User: The target is a stress responsive A/B barrel domain protein from Planctomycetota, and the binder is an antibody Fv.

Target sequence: MAVEHIVWVKFNDGVSEEKKAELVDGLKGLESKVPGIERFTIGKNFTDRAKGFGLGFVVTLESKEALKVYAEHPEHVKVAVELKANAELMAMDYEF

Starting design: VH: QVQLVQSGAEVKKPGSSVKVSCKASGGTFSRYVISWVRQAPGQGLEWMGGIIPRFGTTNYAQKFQGRVTITADESTSTAYMELSSLRSEDTAVYYCARGGERARSFTMAVWGQGTTVTVSS VL: QSVLTQPPSVSEAPRQRVTISCSGSSSNIGLFGVNWYQQLPGKAPKLLIYYDKRRPSGVSDRFSGSKSGTSASLAISGLQSEDEADYYCAALQVINNTWVFGGGTQLTVL

The predicted pose of the binder on its target:
């Protein structure tokens, strides 16, 4: 079964727009660098129901095994460490 | 059902290069990993490298880095492997393989028929 | 020496069970998993097992896979003469997205 990996991002106060753009570009780059990604989408929240989380992304992975590869892949770890240093994150994973 | 059809056998001299083609039909091509695997006479399987045609992303086994170039043409659903500076040790059957429907990035589920390359003087 | 270590050969009588081992490391088998391939004489390889234990459609349930830590096993029950082949384990080296094969195991059904 495929997996949806869903992440909500709330950037910390004081993070520059340049830094936010750099992090978004790093996330977008993962689709070509990490095996097992079927689809990647990312976008700014435009409604008022996200409790202050302003950015969201969804990674569609081909399996739970691919999710493990994604989580531990060096290219993802580089981006994830930097993202976590600049933002509060929530994540959810489900099979479909 | 997807099928992979490879180009025909080649006889090459040392120092030259060879380019083997692998055409996919009956299925999708661009989002799969297309791998190249060789097998010298009486020896085991040896993964050479692979490409994701949609992104042009290539990965090569260290042993072949600098001698192998893998490319793909999405318009013809064809992948290519070129091996340069051929030596007699490069005499082998060369296979292409595609990932499977349920693990397109993590398997070699569909195999071409193989292309024999003989390097002799 | 292969990154993935397999015995060079195994043999067993018809209708019996045989296992083929594959030893790797935490950076390949331990991190992702193992696939198994069968190569009949003169033929291209065929995928038997992926993600350690999953069988593709059309592969007999006489073939099963398992993994413990950095070691994996292919088991073949009810051995038949048609099972005489070379068997290869393969693993992804995630750090650089490269595959490695084991050295292969020649199965003889006596």
């Amino acid at each position: 079964m495929a997996v949806e990996h869903i992440v909500w991002v709330k950037f910390n106060d004081g993070v520059s727009e340049e830094k936010k753009a750099e992090l978004v570009d790093g996330l977008k780059g993962l689709e070509s660098k990490v095996p097992g990604i079927e689809r990647f989408t990312i976008g700014k929240n435009f409604t008022d129901r996200a409790k202050g989380f302003g950015l969201g992304f969804v990674v569609t992975l081909e399996s739970k095994e691919a999710l493990k590869v994604y989580a531990e892949h060096p290219e993802h770890v580089k981006v994830a460490v930097e993202l976590k240093a600049n933002a509060e994150l929530m994540a959810m994973d489900y099979e479909f | 059902q997807v099928q992979l059809v490879q180009s025909g056998a080649e006889v090459k001299k040392p120092g030259s290069s060879v380019k083997v083609s692998c055409k996919a039909s009956g299925g999708t091509f661009s989002r799969y990993v297309i791998s190249w695997v060789r097998q010298a006479p009486g020896q085991g399987l040896e993964w050479m490298g692979g490409i994701i045609p949609r992104f042009g992303t290539t990965n090569y086994a260290q042993k072949f880095q600098g001698r192998v170039t893998i490319t793909a043409d999405e318009s013809t659903s064809t992948a290519y492997m070129e091996l340069s500076s051929l030596r007699s040790e490069d005499t082998a059957v060369y296979y292409c393989a595609r990932g499977g429907e349920r693990a397109r990035s993590f398997t070699m589920a569909v195999w071409g028929q193989g292309t024999t390359v003989t390097v002799s003087s | 020496q292969s990154v993935l270590t397999q015995p060079p050969s195994v043999s067993e009588a018809p209708r019996q069970r045989v296992t083929i081992s594959c030893s790797g490391s935490s950076s390949n088998i331990g991190l992702f998993g193992v696939n198994w391939y069968q190569q009949l004489p003169g033929k291209a390889p065929k995928l038997l097992i992926y993600y350690d234990k999953r069988r593709p459609s059309g592969v007999s349930d006489r073939f099963s896979g398992s993994k413990s830590g950095t070691s994996a096993s292919l088991a073949i029950s009810g051995l038949q003469s048609e099972d005489e082949a070379d068997y290869y384990c393969a693993a992804l080296q995630v750090i650089n997205n490269t595959w490695v094969f084991g050295g292969g195991t020649q199965l003889t059904v006596l």

Where does the antibody sit?

Reply: It covers the target's loops around Pro35 and Glu62 and the helix carrying Glu65, Val69 and Glu72, a site that mixes acidic side chains with nonpolar surface. Every structure and every effect on binding here is computed by a model, not measured. Numbering is sequential along each chain. Antibody residues are labelled heavy or light, and all others belong to the target.

User: The first round pairs heavy S105A with light R54K. What happens?

Reply: The pair is predicted to weaken binding greatly. Heavy Ser105, in CDR-H3, rests against Pro35 and hydrogen bonds to Glu62 and the backbone of Gly36. Light Arg54, in CDR-L2, forms a salt bridge with Glu65. Alanine lacks the hydroxyl and lysine reshapes the charged tip. The variant has no reliable placement, and this round cannot separate the two effects.

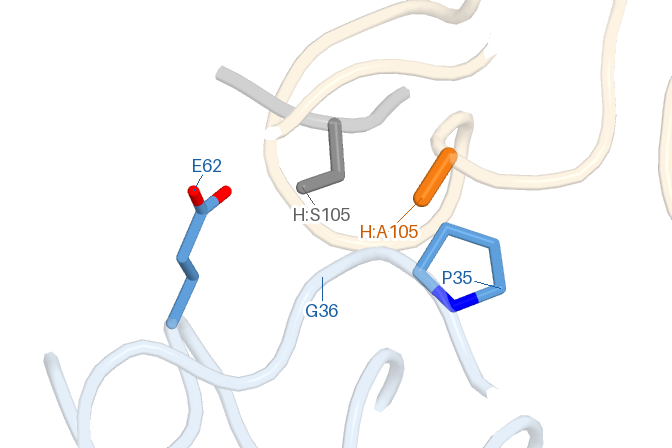
Heavy S105A beside Pro35, Gly36 and Glu62, with the old side chain gray, the new one orange and target residues blue. Dashes in these pictures mark polar contacts in a single prediction; the text goes by what most predictions agree on, which may be fewer bonds.

User: What about heavy S105A with light Q93E?

Reply: This variant is expected to be a much weaker binder than the start. Light Gln93, in CDR-L3, has no consistent contact with the target, so the missing serine hydroxyl is the likelier cause, though extra negative charge may not suit an acidic site. The new contacts are uncertain.

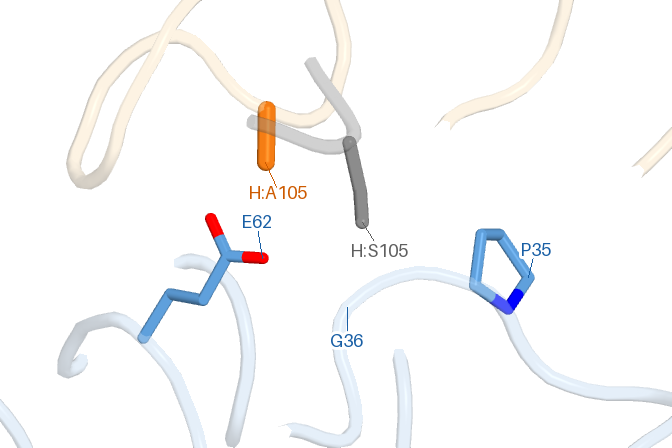
Heavy S105A with target Pro35, Gly36 and Glu62.

User: How do light L31H and light Y51R fare together?

Reply: They are expected to hurt badly. Light Leu31, in CDR-L1, lies against Glu72, while light Tyr51, in CDR-L2, hydrogen bonds to Ser63 and leans on Ser63 and Glu65. Both replacements alter shape and polarity, and either could explain why the antibody no longer settles convincingly.

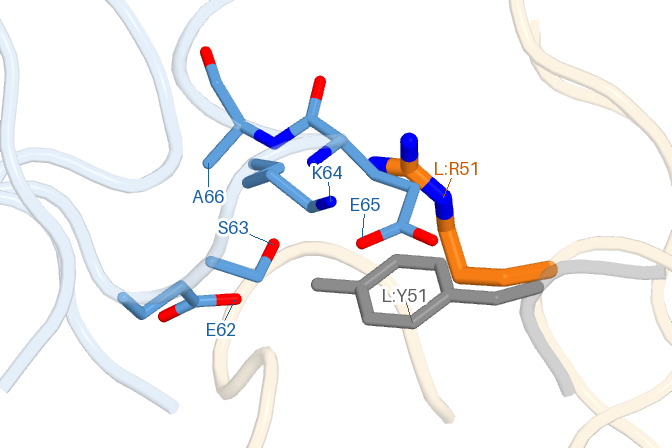
Light Y51R with the target stretch from Glu62 to Ala66.

User: And heavy S105A alone?

Reply: By itself it is predicted to be severely damaging. Alanine keeps the backbone that can hydrogen bond to Glu62, but loses the hydroxyl that links heavy Ser105 to Gly36 and Glu62. No dependable binding mode remains, which suggests that this small polar group anchors CDR-H3 between the two target loops.

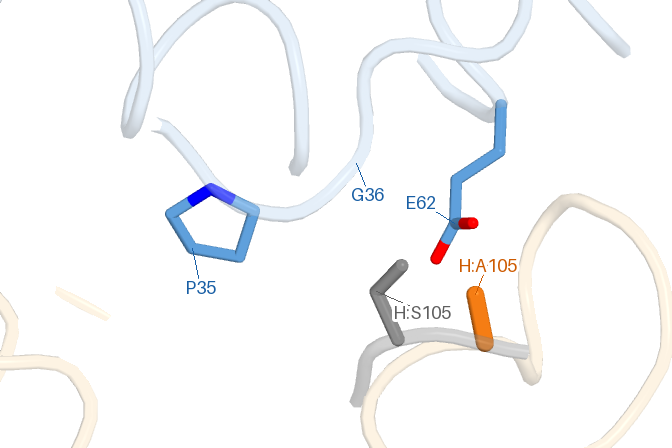
Heavy S105A among target Pro35, Gly36 and Glu62.

User: What comes of heavy R104K with light R54Y?

Reply: Binding is predicted to weaken sharply. Heavy Arg104 only grazes Glu38 and Glu62 in the starting design, and lysine keeps its charge. Tyrosine cannot reproduce the salt bridge from light Arg54 to Glu65, making it the stronger suspect, but there is no trustworthy geometry to check that against.

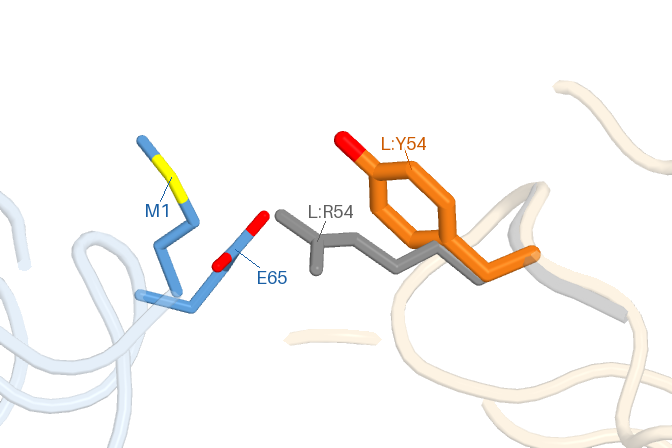
Light R54Y with target Met1 and Glu65.

User: Suppose heavy A103L accompanies heavy S105A.

Reply: That combination is expected to hurt greatly. Heavy Ala103 just brushes Glu62, and where the bulkier leucine would sit is unresolved. Since heavy S105A is enough for a large predicted loss, the round shows only that leucine does not rescue it.

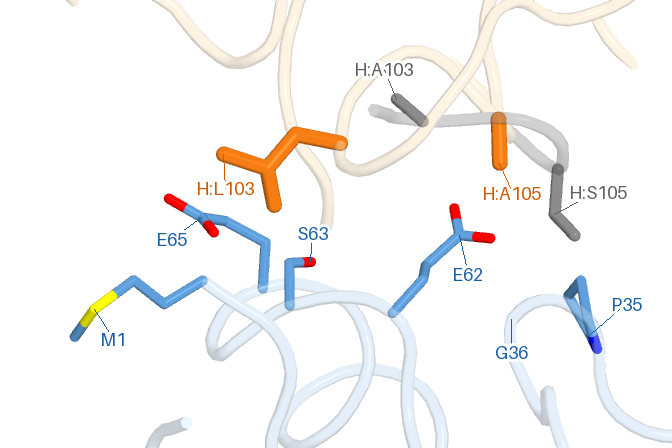
Heavy S105A and A103L near target Pro35, Gly36, Glu62 and Ser63.

User: What do heavy F55Y and heavy S105M do?

Reply: Together they are predicted to be highly damaging. Heavy Phe55, in CDR-H2, lies against Glu31 and Ser32, and tyrosine preserves its ring. Methionine puts a long nonpolar chain where serine bonded to Gly36 and Glu62. That is the more plausible cause, although neither replacement is isolated and the modelled complex is uncertain.

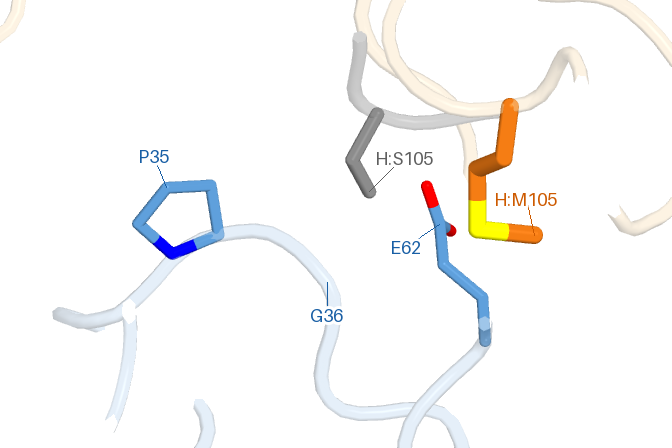
Heavy S105M with target Pro35, Gly36 and Glu62.

User: And heavy A103T with heavy S105N?

Reply: A far weaker binder is expected, so the start remains the best design so far. Asparagine can hydrogen bond, but may be too large for serine's place between Gly36 and Glu62. Threonine adds a branched side chain near Glu62 and could contribute. Neither can be positioned with confidence.

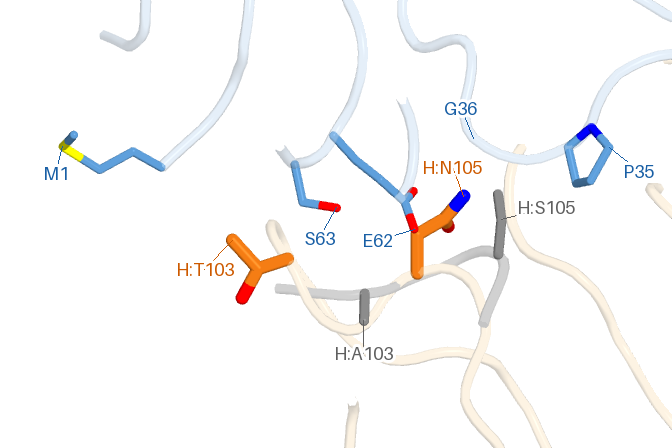
Heavy S105N and A103T near target Pro35, Gly36, Glu62 and Ser63.

User: What does light G33P do?

Reply: It is predicted to strengthen binding greatly, and is carried forward in the best design so far. Light Gly33, in CDR-L1, has no lasting target contact, whereas proline presses against Val69. Light Leu31 and light Phe32 also gain contact with His73, and light Leu92 with Pro35. Meanwhile heavy Phe55 leaves Glu31 and Ser32, and heavy Thr57 loses its hydrogen bond to the Ser32 backbone. Proline adds nonpolar surface and restricts the backbone, so it may hold the loop in a shape whose packing outweighs those CDR-H2 losses.

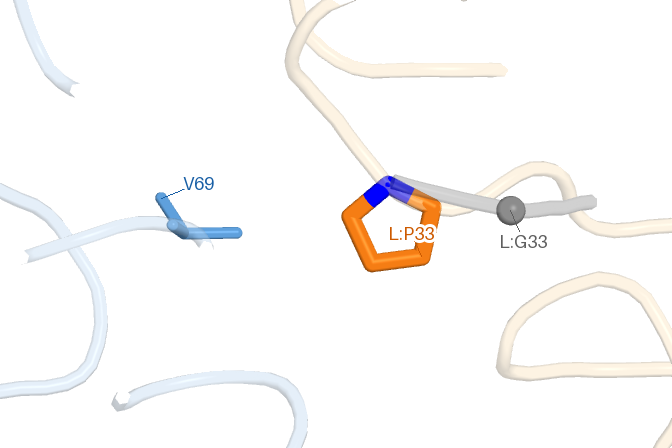
Light G33P with target Val69.

User: From that design, what about heavy R102A with light N97Q?

Reply: The pair is expected to hurt severely. Heavy Arg102 only skims Glu62, but light Asn97, in CDR-L3, hydrogen bonds to the Lys33 backbone and sits against Pro35. Glutamine's extra carbon could misplace the amide, and losing arginine's charge could also matter. The variant's arrangement is too uncertain to decide.

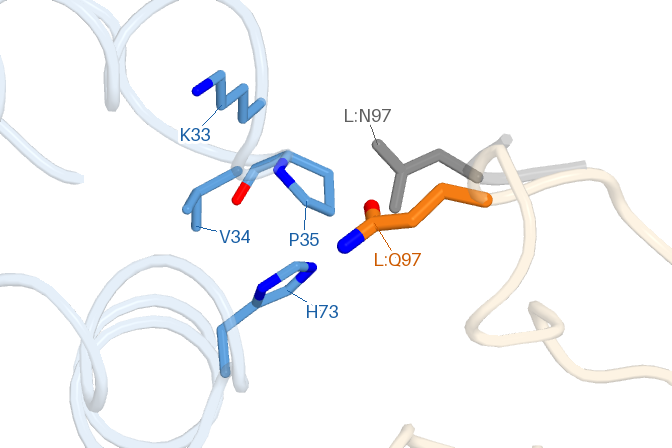
Light N97Q with target Lys33, Val34, Pro35 and His73.

User: How about heavy V33A with heavy R104N?

Reply: These are expected to help, and both join light G33P in the best design so far. Before this round, heavy Arg104 has a salt bridge with Glu38 and a hydrogen bond from its own backbone to Glu62. Asparagine keeps only the backbone bond. Heavy Arg102 takes over the Glu38 salt bridge and settles against Met1 and Ala2, while heavy Phe106 loses contact with Glu62.

That handover may explain the gain. Heavy position 33 has no steady target contact as valine or alanine, but an indirect effect is possible, so the credit belongs to the pair.

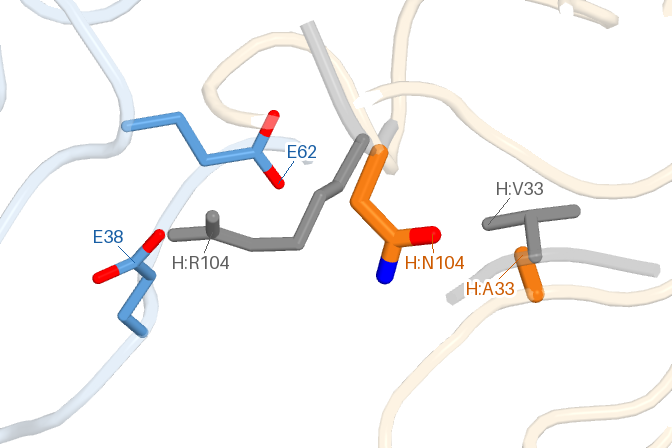
Heavy R104N and V33A with target Glu38 and Glu62.

User: On this background, what does light R54K do alone?

Reply: It is predicted to weaken binding drastically. Light Arg54 pairs with Glu65, and with lysine the antibody has no convincing position despite keeping the charge. Arginine's longer reach and broad, flat guanidinium group probably matter here.

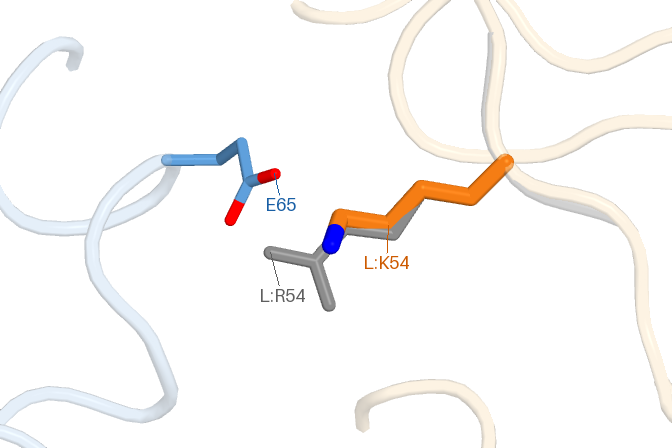
Light R54K with target Glu65.

User: And light F32E?

Reply: This replacement is predicted to be very damaging. The ring of light Phe32 nestles against Pro35, Val69 and His73. Glutamate's contacts cannot be established, but it probably gives up that packing while bringing a charge onto a largely nonpolar patch.

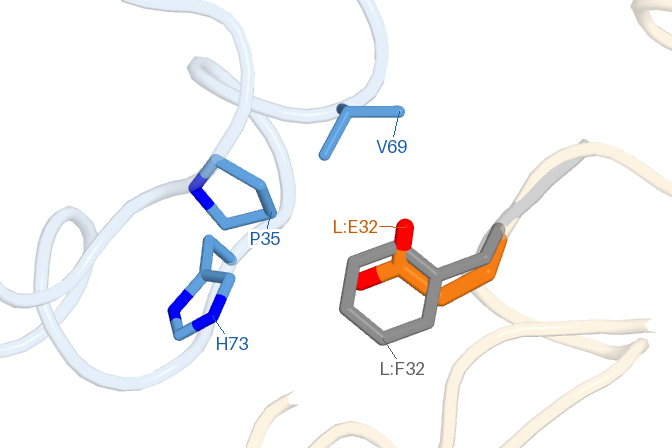
Light F32E with target Pro35, Val69 and His73.

User: What happens with light R54N?

Reply: The variant is expected to be a much weaker binder. Asparagine is short and neutral, so it cannot form the salt bridge to Glu65, and no clear alternative arrangement emerges. Taken with lysine, this suggests the position needs arginine's shape as well as its charge.

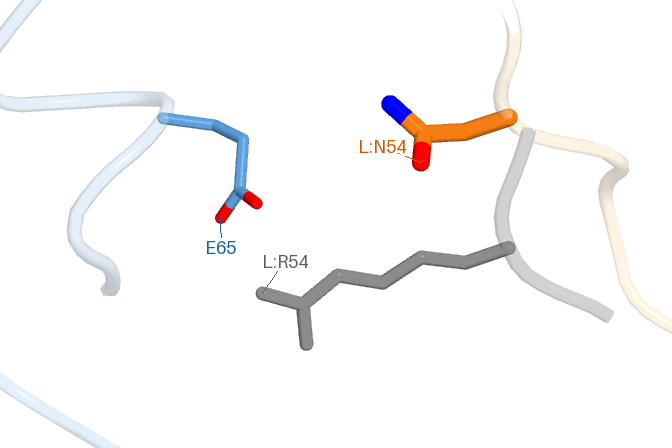
Light R54N with target Glu65.

User: What about light L31R together with light L92R?

Reply: They are expected to hurt a great deal. Light Leu31 lies along Glu72 and His73, and light Leu92 touches Pro35. Arginine might seem a good partner for Glu72, but two long, charged side chains may disrupt the close fit. Their placement is unreliable, and neither can be blamed individually.

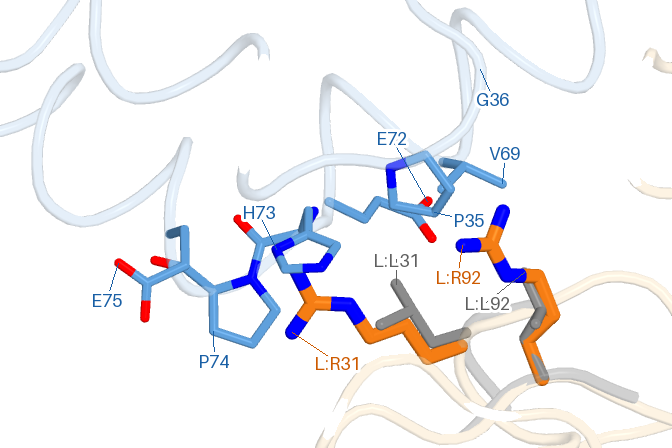
Light L31R and L92R near target Pro35, Val69, Glu72 and His73.

User: And light Y51R on its own?

Reply: It is predicted to weaken binding severely. Light Tyr51 offers a hydrogen bond to Ser63 and a flat ring against Ser63 and Glu65. Arginine yields no credible complex despite the nearby glutamates, which suggests that a flexible positive side chain cannot substitute for that fit.

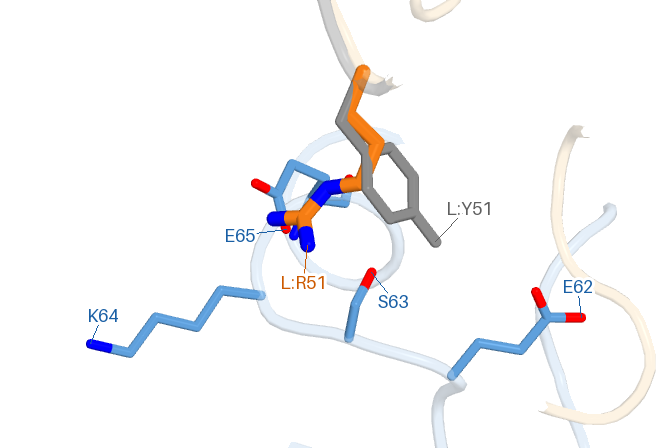
Light Y51R with target Glu62, Ser63, Lys64 and Glu65.

User: Which design comes out best overall?

Reply: The one carrying light G33P, heavy V33A and heavy R104N. It is expected to be a much stronger binder than the start, and its interface is modelled with confidence.

Final design: VH: QVQLVQSGAEVKKPGSSVKVSCKASGGTFSRYAISWVRQAPGQGLEWMGGIIPRFGTTNYAQKFQGRVTITADESTSTAYMELSSLRSEDTAVYYCARGGERANSFTMAVWGQGTTVTVSS VL: QSVLTQPPSVSEAPRQRVTISCSGSSSNIGLFPVNWYQQLPGKAPKLLIYYDKRRPSGVSDRFSGSKSGTSASLAISGLQSEDEADYYCAALQVINNTWVFGGGTQLTVL

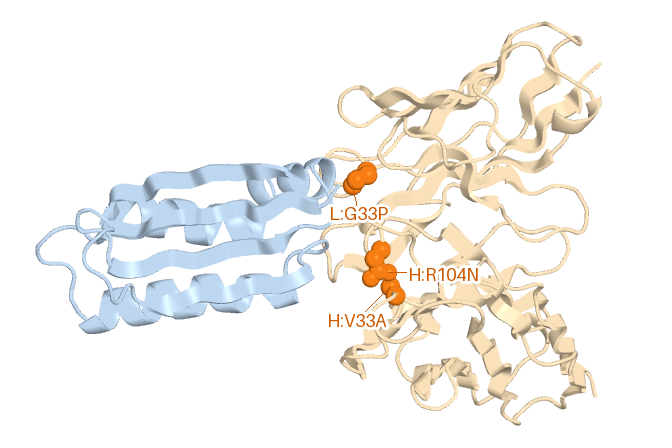
The whole final complex, with the target pale blue, the binder pale orange and side chains that differ from the start as orange spheres.

User: What does this target want from a binder?

Reply: The predictions favor nonpolar packing around Pro35, Val69 and His73, supplied by heavy Phe106 and light Leu31, Phe32, Pro33 and Leu92. Single replacements support the phenylalanine and proline in CDR-L1 most directly.

They also favor precisely shaped polar partners: heavy Ser105 for Gly36 and Glu62, light Tyr51 for Ser63, and light Arg54 for Glu65. With less direct evidence, they favor light Asn97 at the Lys33 backbone, and heavy Ala33 and Asn104 together, with heavy Arg102 reaching Glu38. The CDR-H2 contacts with Ser32 appear more negotiable.

The predictions argue against removing the hydroxyl of heavy Ser105, exchanging light Arg54 even for lysine, and putting charged side chains in place of the light chain's packing residues. Although the site is acidic, positive charge appears useful only where its shape fits.